The target is a peptidase with this sequence: MIDTRDEMTWPDEHVVWQGIIDAAPEMSVPHAVHVFIFHTAKQLQSAVGQENIGGHSQAWNAPDSRGVAAVIMLNAEELYLSIVAHEASHVALYHHSGLEQTRVGARRWLKDHPESIAEMIGNLTALIWYGIPDLGSEQ

The starting design is a 91-residue minibinder: MRKVRLTVTVIFPKETAWEVFKHFVKRGVPEEFTVLPPPPGADPGLPLYEVQLLPEEELAREVARELVEVVRENYPEAADEVERQLRENLR

Co-folded model of the target and the binder:
Amino acid sequence: MIDTRDEMTWPDEHVVWQGIIDAAPEMSVPHAVHVFIFHTAKQLQSAVGQENIGGHSQAWNAPDSRGVAAVIMLNAEELYLSIVAHEASHVALYHHSGLEQTRVGARRWLKDHPESIAEMIGNLTALIWYGIPDLGSEQ
Amino acid sequence: MRKVRLTVTVIFPKETAWEVFKHFVKRGVPEEFTVLPPPPGADPGLPLYEVQLLPEEELAREVARELVEVVRENYPEAADEVERQLRENLR
């Protein structure tokens, strides 16, 4: 996990911006995402260890004290709404499947609760999109 | 050295948030931005930010003034509220 800047010099010289997106700060369950924006797609690919990707996301069940239970990695060369939505969808689907600890199955839960998932995807995507810097419009 | 936490929760455009971010990266002050859901009825194009800065205690008032100045230069509508909140942080 990339650490905060106050514990390191700029914690990753390849990261141009980072911030937290907290779509539901009043909830006690996983609800926040740490977003990192790399300067280039190549730097993102190197950090993840995967070729030919424009974004990356990871999510887990055990949030930190701020409710952060996911990370989304983006790059400034390809900072498109479609990529944001793609990564937000991964996070939303993971958290919905992970919250079904007592469920009959993740597939059944997703089929039975489509509005909750759709709402989370939409809210997370919108909050990320209008809250992160527009690095592609630099003149 | 002892560090203090300055926190403001404020609506301003993401362009202003970017200028604040760049300023304190250059200043060498640790910073964290959290994007929060806007309050009901708010302009959906104006995000709500929680901005935290972690300056050394002896620099806290100077850093607070710098934050107000950056906001005033880039989005003066929010500057008085930012200043008000920072005064509460420094009481």

The site combines a target strand, Val16 to Asp22, with a helix bearing Leu127 and Gly131 and the loop that follows it. The binder's second strand pairs with the target strand, backbone to backbone, while its first helix rests Trp18 and Phe21 against target Trp17. All structures and outcomes here come from computation, not from measurement.

## Round 1: p.Lys14Val

Lys14, in the binder's first helix, hydrogen-bonds to the backbone of target Trp129 and Ile132. Once p.Lys14Val is made, the predicted interaction is severely undermined. The variant has no reliable binding pose, probably because valine lacks both the reach and the amino group needed to meet those backbone carbonyls. The starting design remains the running best.

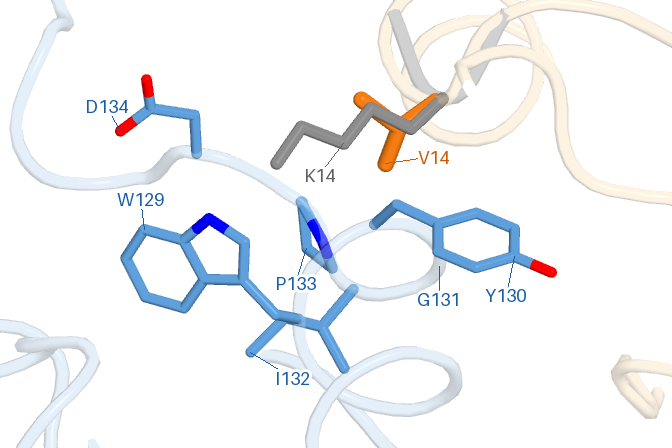
p.Lys14Val overlaid on the earlier pose near target Trp129 and Ile132, with the old side chain gray, the new one orange and target residues blue. In every panel, a dashed line is a polar contact in that particular model; some don't hold up in repeat predictions, and the text doesn't count them.

## Round 2: p.Tyr49Trp

Tyr49, on the binder's third strand, lies against target Gly131 and hydrogen-bonds to its backbone. Relative to the running best, p.Tyr49Trp is predicted to strongly disfavor complex formation. No convincing complex emerges. Tryptophan is still aromatic, but it lacks the hydroxyl and may be too broad for this spot.

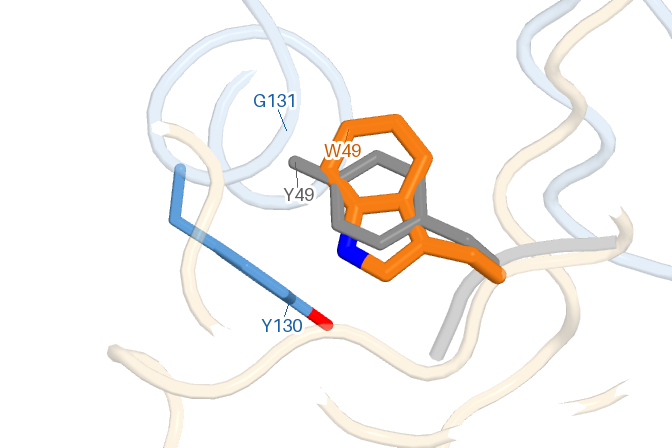
p.Tyr49Trp overlaid on the earlier pose, beside target Tyr130 and Gly131.

## Round 3: p.Tyr49Arg

The same tyrosine facing target Gly131 now becomes arginine. Should the binder carry p.Tyr49Arg, its affinity is expected to fall sharply. Its placement on the target becomes uncertain. Arginine can donate hydrogen bonds, so the position seems to need something more specific, perhaps a flat ring holding a donor at just the right distance.

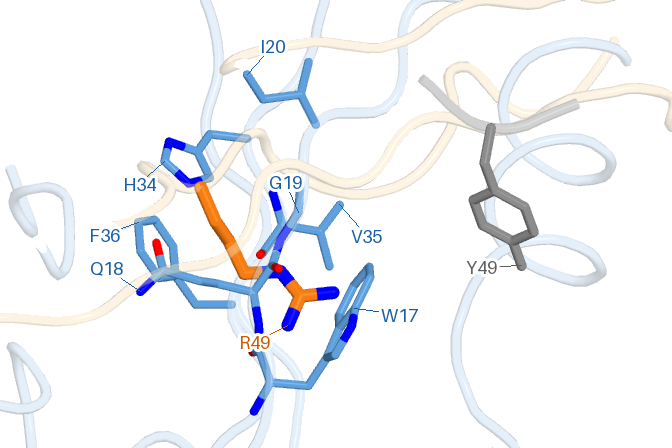
p.Tyr49Arg overlaid on the earlier pose, with target Trp17 to Ile20 and His34 to Phe36.

## Round 4: p.Lys14Met

Methionine replaces binder Lys14, the residue bonded to the backbone of target Trp129 and Ile132. Compared with the running best, p.Lys14Met produces far looser predicted binding, with no dependable pose. Methionine keeps much of lysine's length, which suggests that reach alone is insufficient and the charged tip matters. Carbonyls at the end of a helix are natural partners for such a tip.

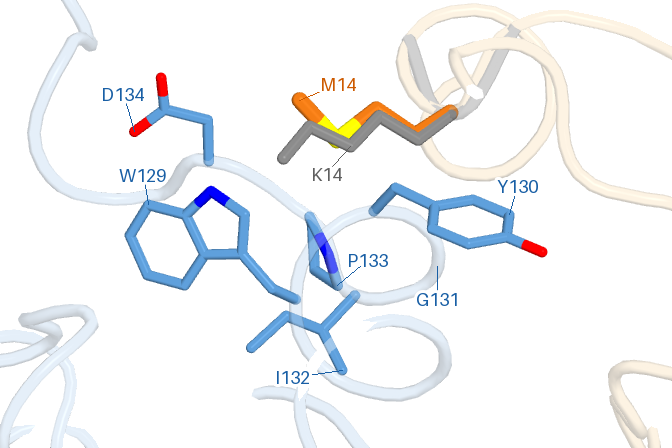
p.Lys14Met overlaid on the earlier pose, near target Trp129 to Asp134.

## Round 5: p.Val25Phe

Farther along the binder's first helix, Val25 leans on target Trp10. Against the target, the p.Val25Phe variant is predicted to perform far worse than the running best. There is no trustworthy pose to inspect, though a bulky, rigid ring may simply not fit where valine sits.

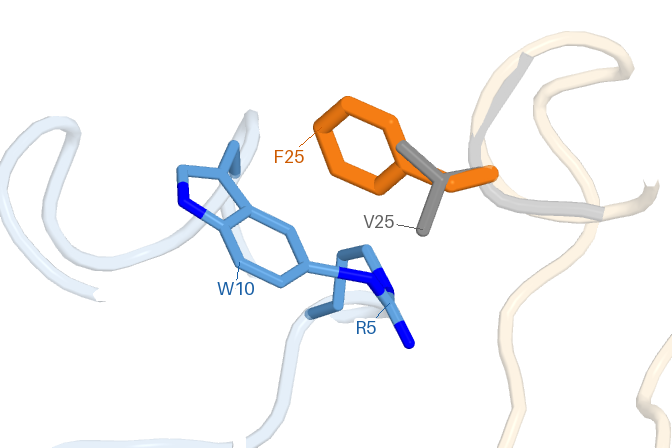
p.Val25Phe overlaid on the earlier pose, near target Arg5 and Trp10.

## Round 6: p.Val25Lys

Binder Val25, next to target Trp10, is changed to lysine. Once p.Val25Lys is made, the modelled interaction is strengthened. Lys25 trades the nonpolar contact for a hydrogen bond to the backbone of target Val15. A slender, flexible chain can probably reach a polar partner that neither valine nor phenylalanine can use. This variant becomes the running best.

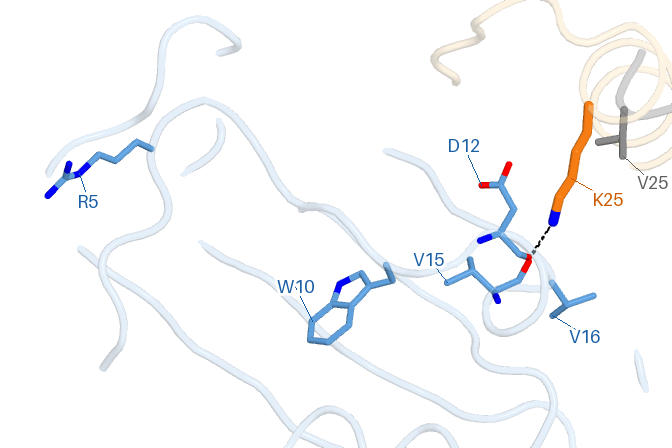
p.Val25Lys with target Trp10, Asp12 and Val15.

## Round 7: p.Lys14Arg, p.Leu36Glu and p.Pro37Glu

In the running best, Lys14 bonds to target Trp129 and Ile132, second-strand Leu36 touches target Asp22, and Pro37, in the next loop, meets target Leu127. Together, p.Lys14Arg, p.Leu36Glu and p.Pro37Glu are predicted to strongly disfavor complex formation.

The binder finds no clear pose. The glutamates may repel target Asp22, or arginine may fit lysine's niche poorly, but these effects cannot be separated.

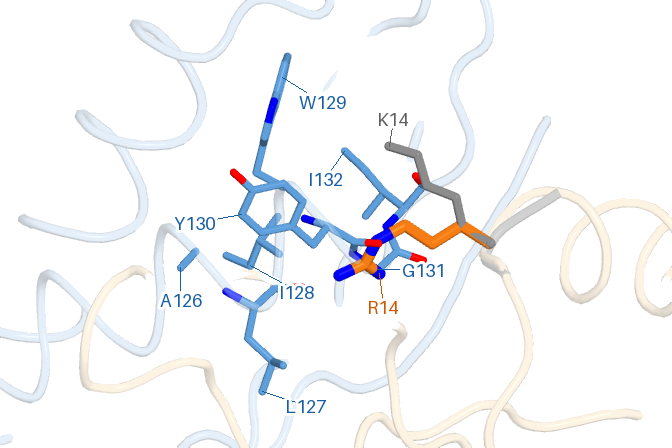
p.Lys14Arg overlaid on the earlier pose, near target Ala126 to Ile132.

## Round 8: p.Val35Leu, p.Pro44Leu and p.Pro47Asn

Binder Val35 pairs its backbone with target Ile20 and Asp22 and nestles against target Ile21, Leu127 and Gly131. In the binder's loop, Pro44 grazes target Tyr130, and Pro47 brushes both Tyr130 and Gly131. Should the binder carry p.Val35Leu, p.Pro44Leu and p.Pro47Asn, its predicted affinity will drop steeply.

No reliable arrangement appears. Leucine might crowd valine's niche, and losing the prolines might loosen the loop, but no single mutation can be blamed.

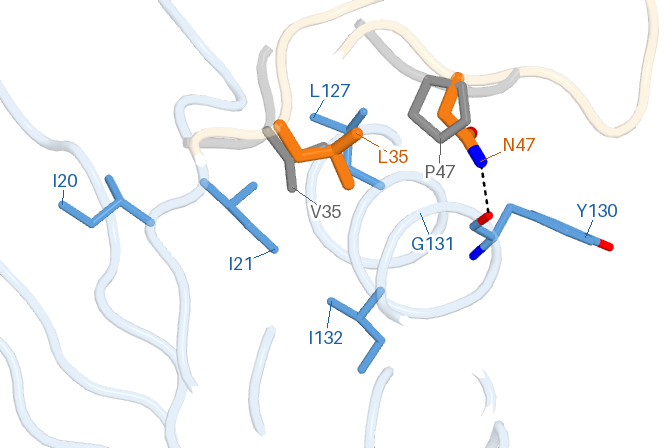
p.Val35Leu and p.Pro47Asn with target Ile21, Leu127, Tyr130 and Gly131.

## Round 9: p.Thr34Val, p.Leu36Lys and p.Pro38Lys

Binder Thr34 rests on target Ile20, Leu36 rests on target Asp22, and Pro38 just reaches target Leu127. Compared with the running best, p.Thr34Val, p.Leu36Lys and p.Pro38Lys produce roughly equivalent predicted binding.

Val34 keeps the Ile20 contact, Lys36 forms a salt bridge with Asp22, and Lys38 has no lasting partner. Binder Pro37 shifts from target Leu127 to Asp22. The new charge pair may only repay the cost of shedding water, or the changes may offset one another. None is carried forward.

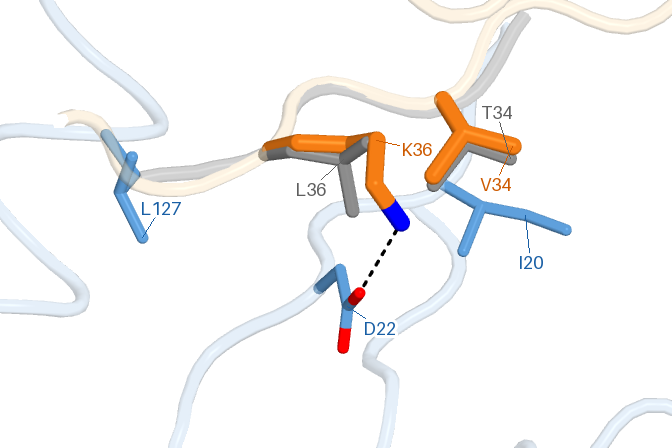
p.Leu36Lys and p.Thr34Val with target Ile20, Asp22 and Leu127.

## Round 10: p.Pro37Gln

Binder Pro37 sits against target Leu127. The p.Pro37Gln variant is predicted to perform worse than the running best. Glutamine has the backbone NH that proline lacks, and Gln37 forms a backbone hydrogen bond with target Asp22. However, binder Lys25 loses its bond to target Val15. That distant loss, along with a floppier loop, may outweigh the local gain.

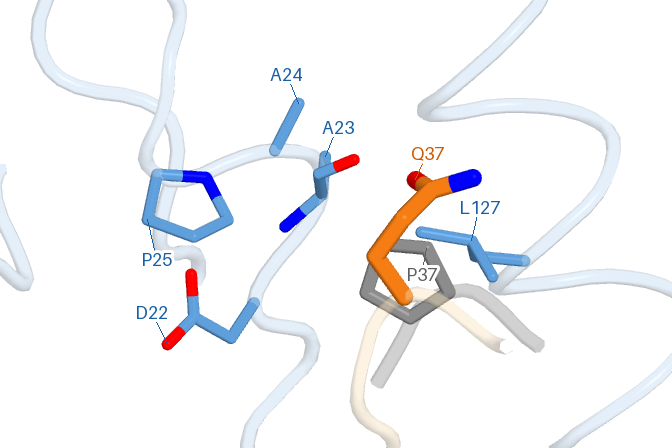
p.Pro37Gln with target Asp22 to Pro25 and Leu127.

## Round 11: p.Leu48Asn

Leu48, on the binder's third strand, makes no consistent contact with the target. Once p.Leu48Asn is made, the predicted interaction is essentially preserved. Asn48 is equally uninvolved, which probably explains the tolerance. Binder Pro47 settles onto target Tyr130 while binder Pro37 leaves target Leu127, and the mutation is not kept.

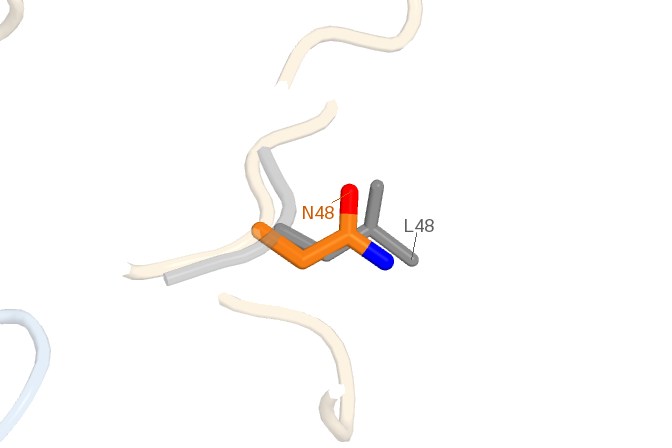
p.Leu48Asn, with no target residue near enough to draw.

## Round 12: p.Phe21Tyr

Phe21, in the binder's first helix, presses against target Trp17. Relative to the running best, p.Phe21Tyr is predicted to favor complex formation. Tyr21 retains the ring contact and adds a hydrogen bond to the backbone of target Gln18. The hydroxyl likely helps because it gains a partner without sacrificing any packing. This mutation joins p.Val25Lys in the running best.

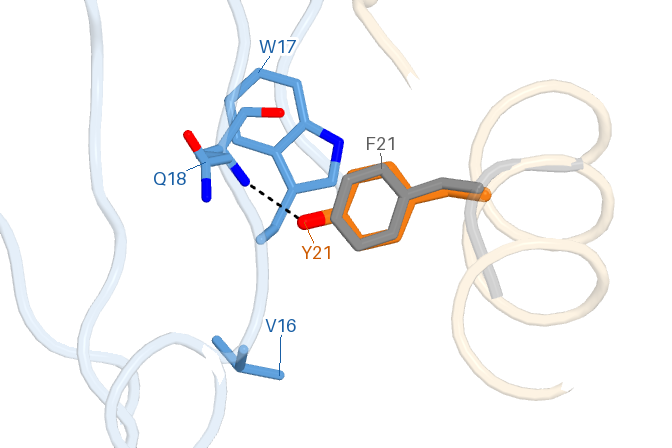
p.Phe21Tyr with target Val16, Trp17 and Gln18.

## Round 13: p.Glu32Met

Glu32, on the binder's second strand, makes only glancing contact with target Arg66 in the running best. Should the binder carry p.Glu32Met, its affinity is expected to fall a long way.

The binder adopts a different pose, with Met32 against target Trp17, Ile21 and Leu127. Replacing a charge with a greasy side chain may encourage this competing arrangement, so even a lightly engaged residue could help set the orientation.

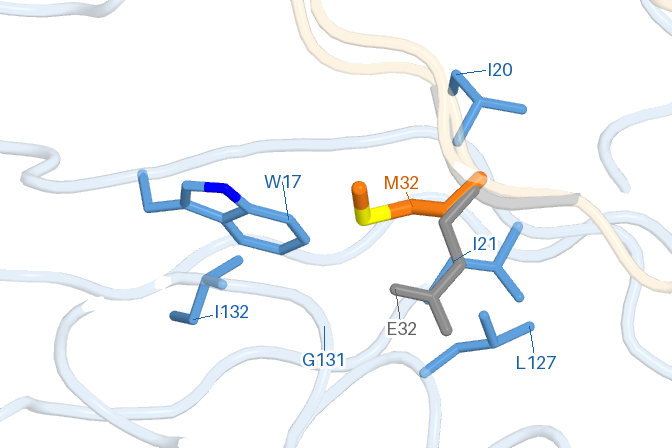
p.Glu32Met with target Trp17, Ile21 and Leu127, the old binder overlaid on the new pose.

## Round 14: p.Leu36Ala

Binder Leu36 lies against target Asp22. Compared with the running best, p.Leu36Ala produces much looser computed binding, and the pose is left unresolved. Alanine offers little packing surface and is less inclined to form a strand. Since lysine is tolerated here in round 9, alongside other mutations, side-chain length may matter more than leucine itself.

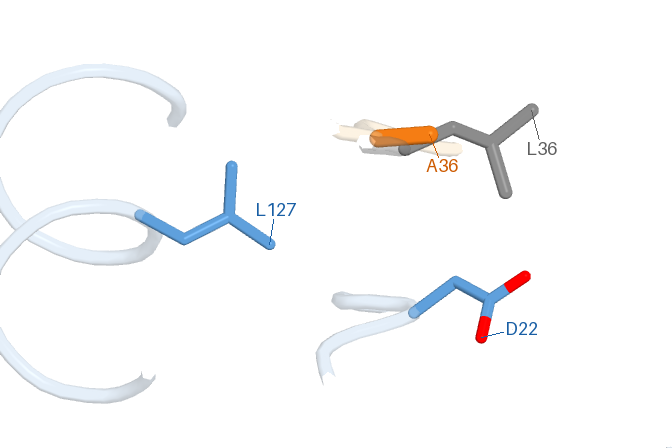
p.Leu36Ala with target Asp22 and Leu127.

## Round 15: p.Ala17Gln

Ala17, in the binder's first helix, has no regular target partner. The p.Ala17Gln variant is predicted to perform on par with the running best. Binder Gln17 reaches target Trp17, touching it and forming a hydrogen bond. The cost of immobilizing a flexible polar side chain may cancel the benefit, and the running best is unchanged.

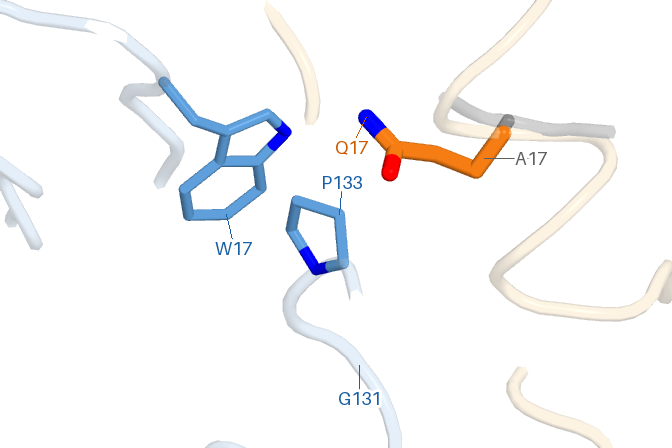
p.Ala17Gln with target Trp17, Gly131 and Pro133.

## Round 16: p.Ala17Gln, p.Phe33Val and p.Gln52Glu

Binder Phe33 pairs its backbone with target Ile20, while binder Ala17 and third-strand Gln52 have no stable target contacts. Once p.Ala17Gln, p.Phe33Val and p.Gln52Glu are made, the predicted interaction is strengthened.

Gln17 hydrogen-bonds to target Trp17, Val33 keeps the backbone pairing, and Glu52 stays unengaged. Valine's preference for strands might help, but the contacts do not explain the gain, since p.Ala17Gln alone makes little difference. All three mutations are kept and share the credit.

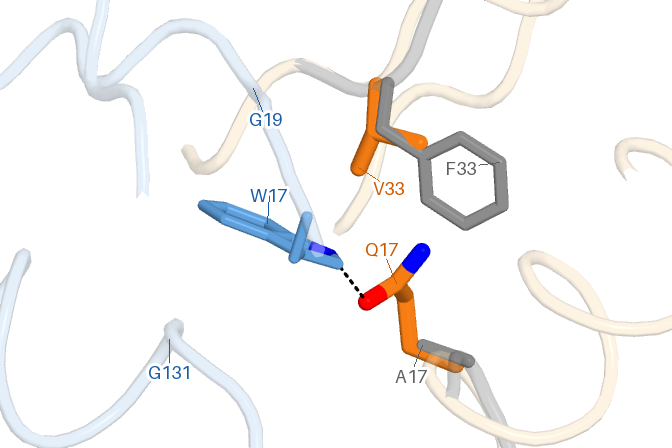
p.Phe33Val and p.Ala17Gln with target Trp17, Gly19 and Gly131.

## The resulting design

The best design overall carries p.Ala17Gln, p.Phe21Tyr, p.Val25Lys, p.Phe33Val and p.Gln52Glu. It is predicted to bind far better than the starting design, through a confidently modelled interface.

Its sequence is: MRKVRLTVTVIFPKETQWEVYKHFKKRGVPEEVTVLPPPPGADPGLPLYEVELLPEEELAREVARELVEVVRENYPEAADEVERQLRENLR

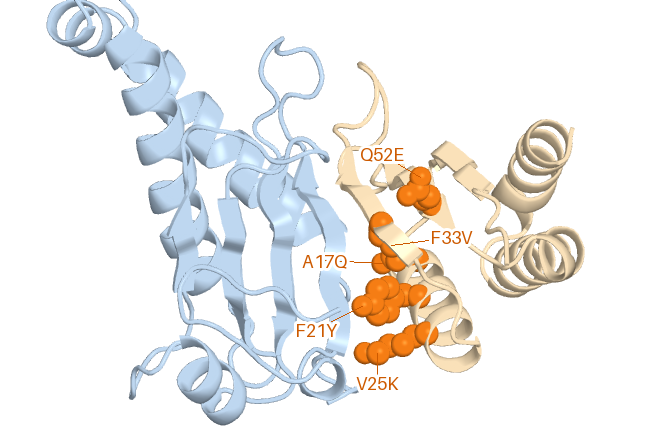
The whole complex, with the target pale blue, the binder pale orange and side chains that differ from the start as orange spheres.

The predictions favor a binder that engages this target's exposed backbone. Binder positions 33 and 35 pair with the target strand, with valine suiting both. Around them, the preferred side chains have well-placed donors: Lys14 for target Trp129 and Ile132, Tyr21 for target Gln18, Lys25 for target Val15, and Tyr49 for target Gly131.

Packing completes the modelled interface. Binder Trp18 and Tyr21 set aromatic rings against target Trp17, Val35 fits beside target Ile21 and Leu127, and position 36 appears to need a substantial side chain over target Asp22. Glutamate is favored at binder position 32, where it forms a salt bridge with target Arg66, and proline at 37.

The predictions argue against nonpolar replacements at binder positions 14 and 32, a bulky ring at 25, alanine at 36, and tryptophan or arginine at 49. They also advise caution about adding a hydrogen bond or salt bridge for its own sake. The clearest gains come from side chains on the first helix that reach the target's backbone while leaving the rest of the interface in place.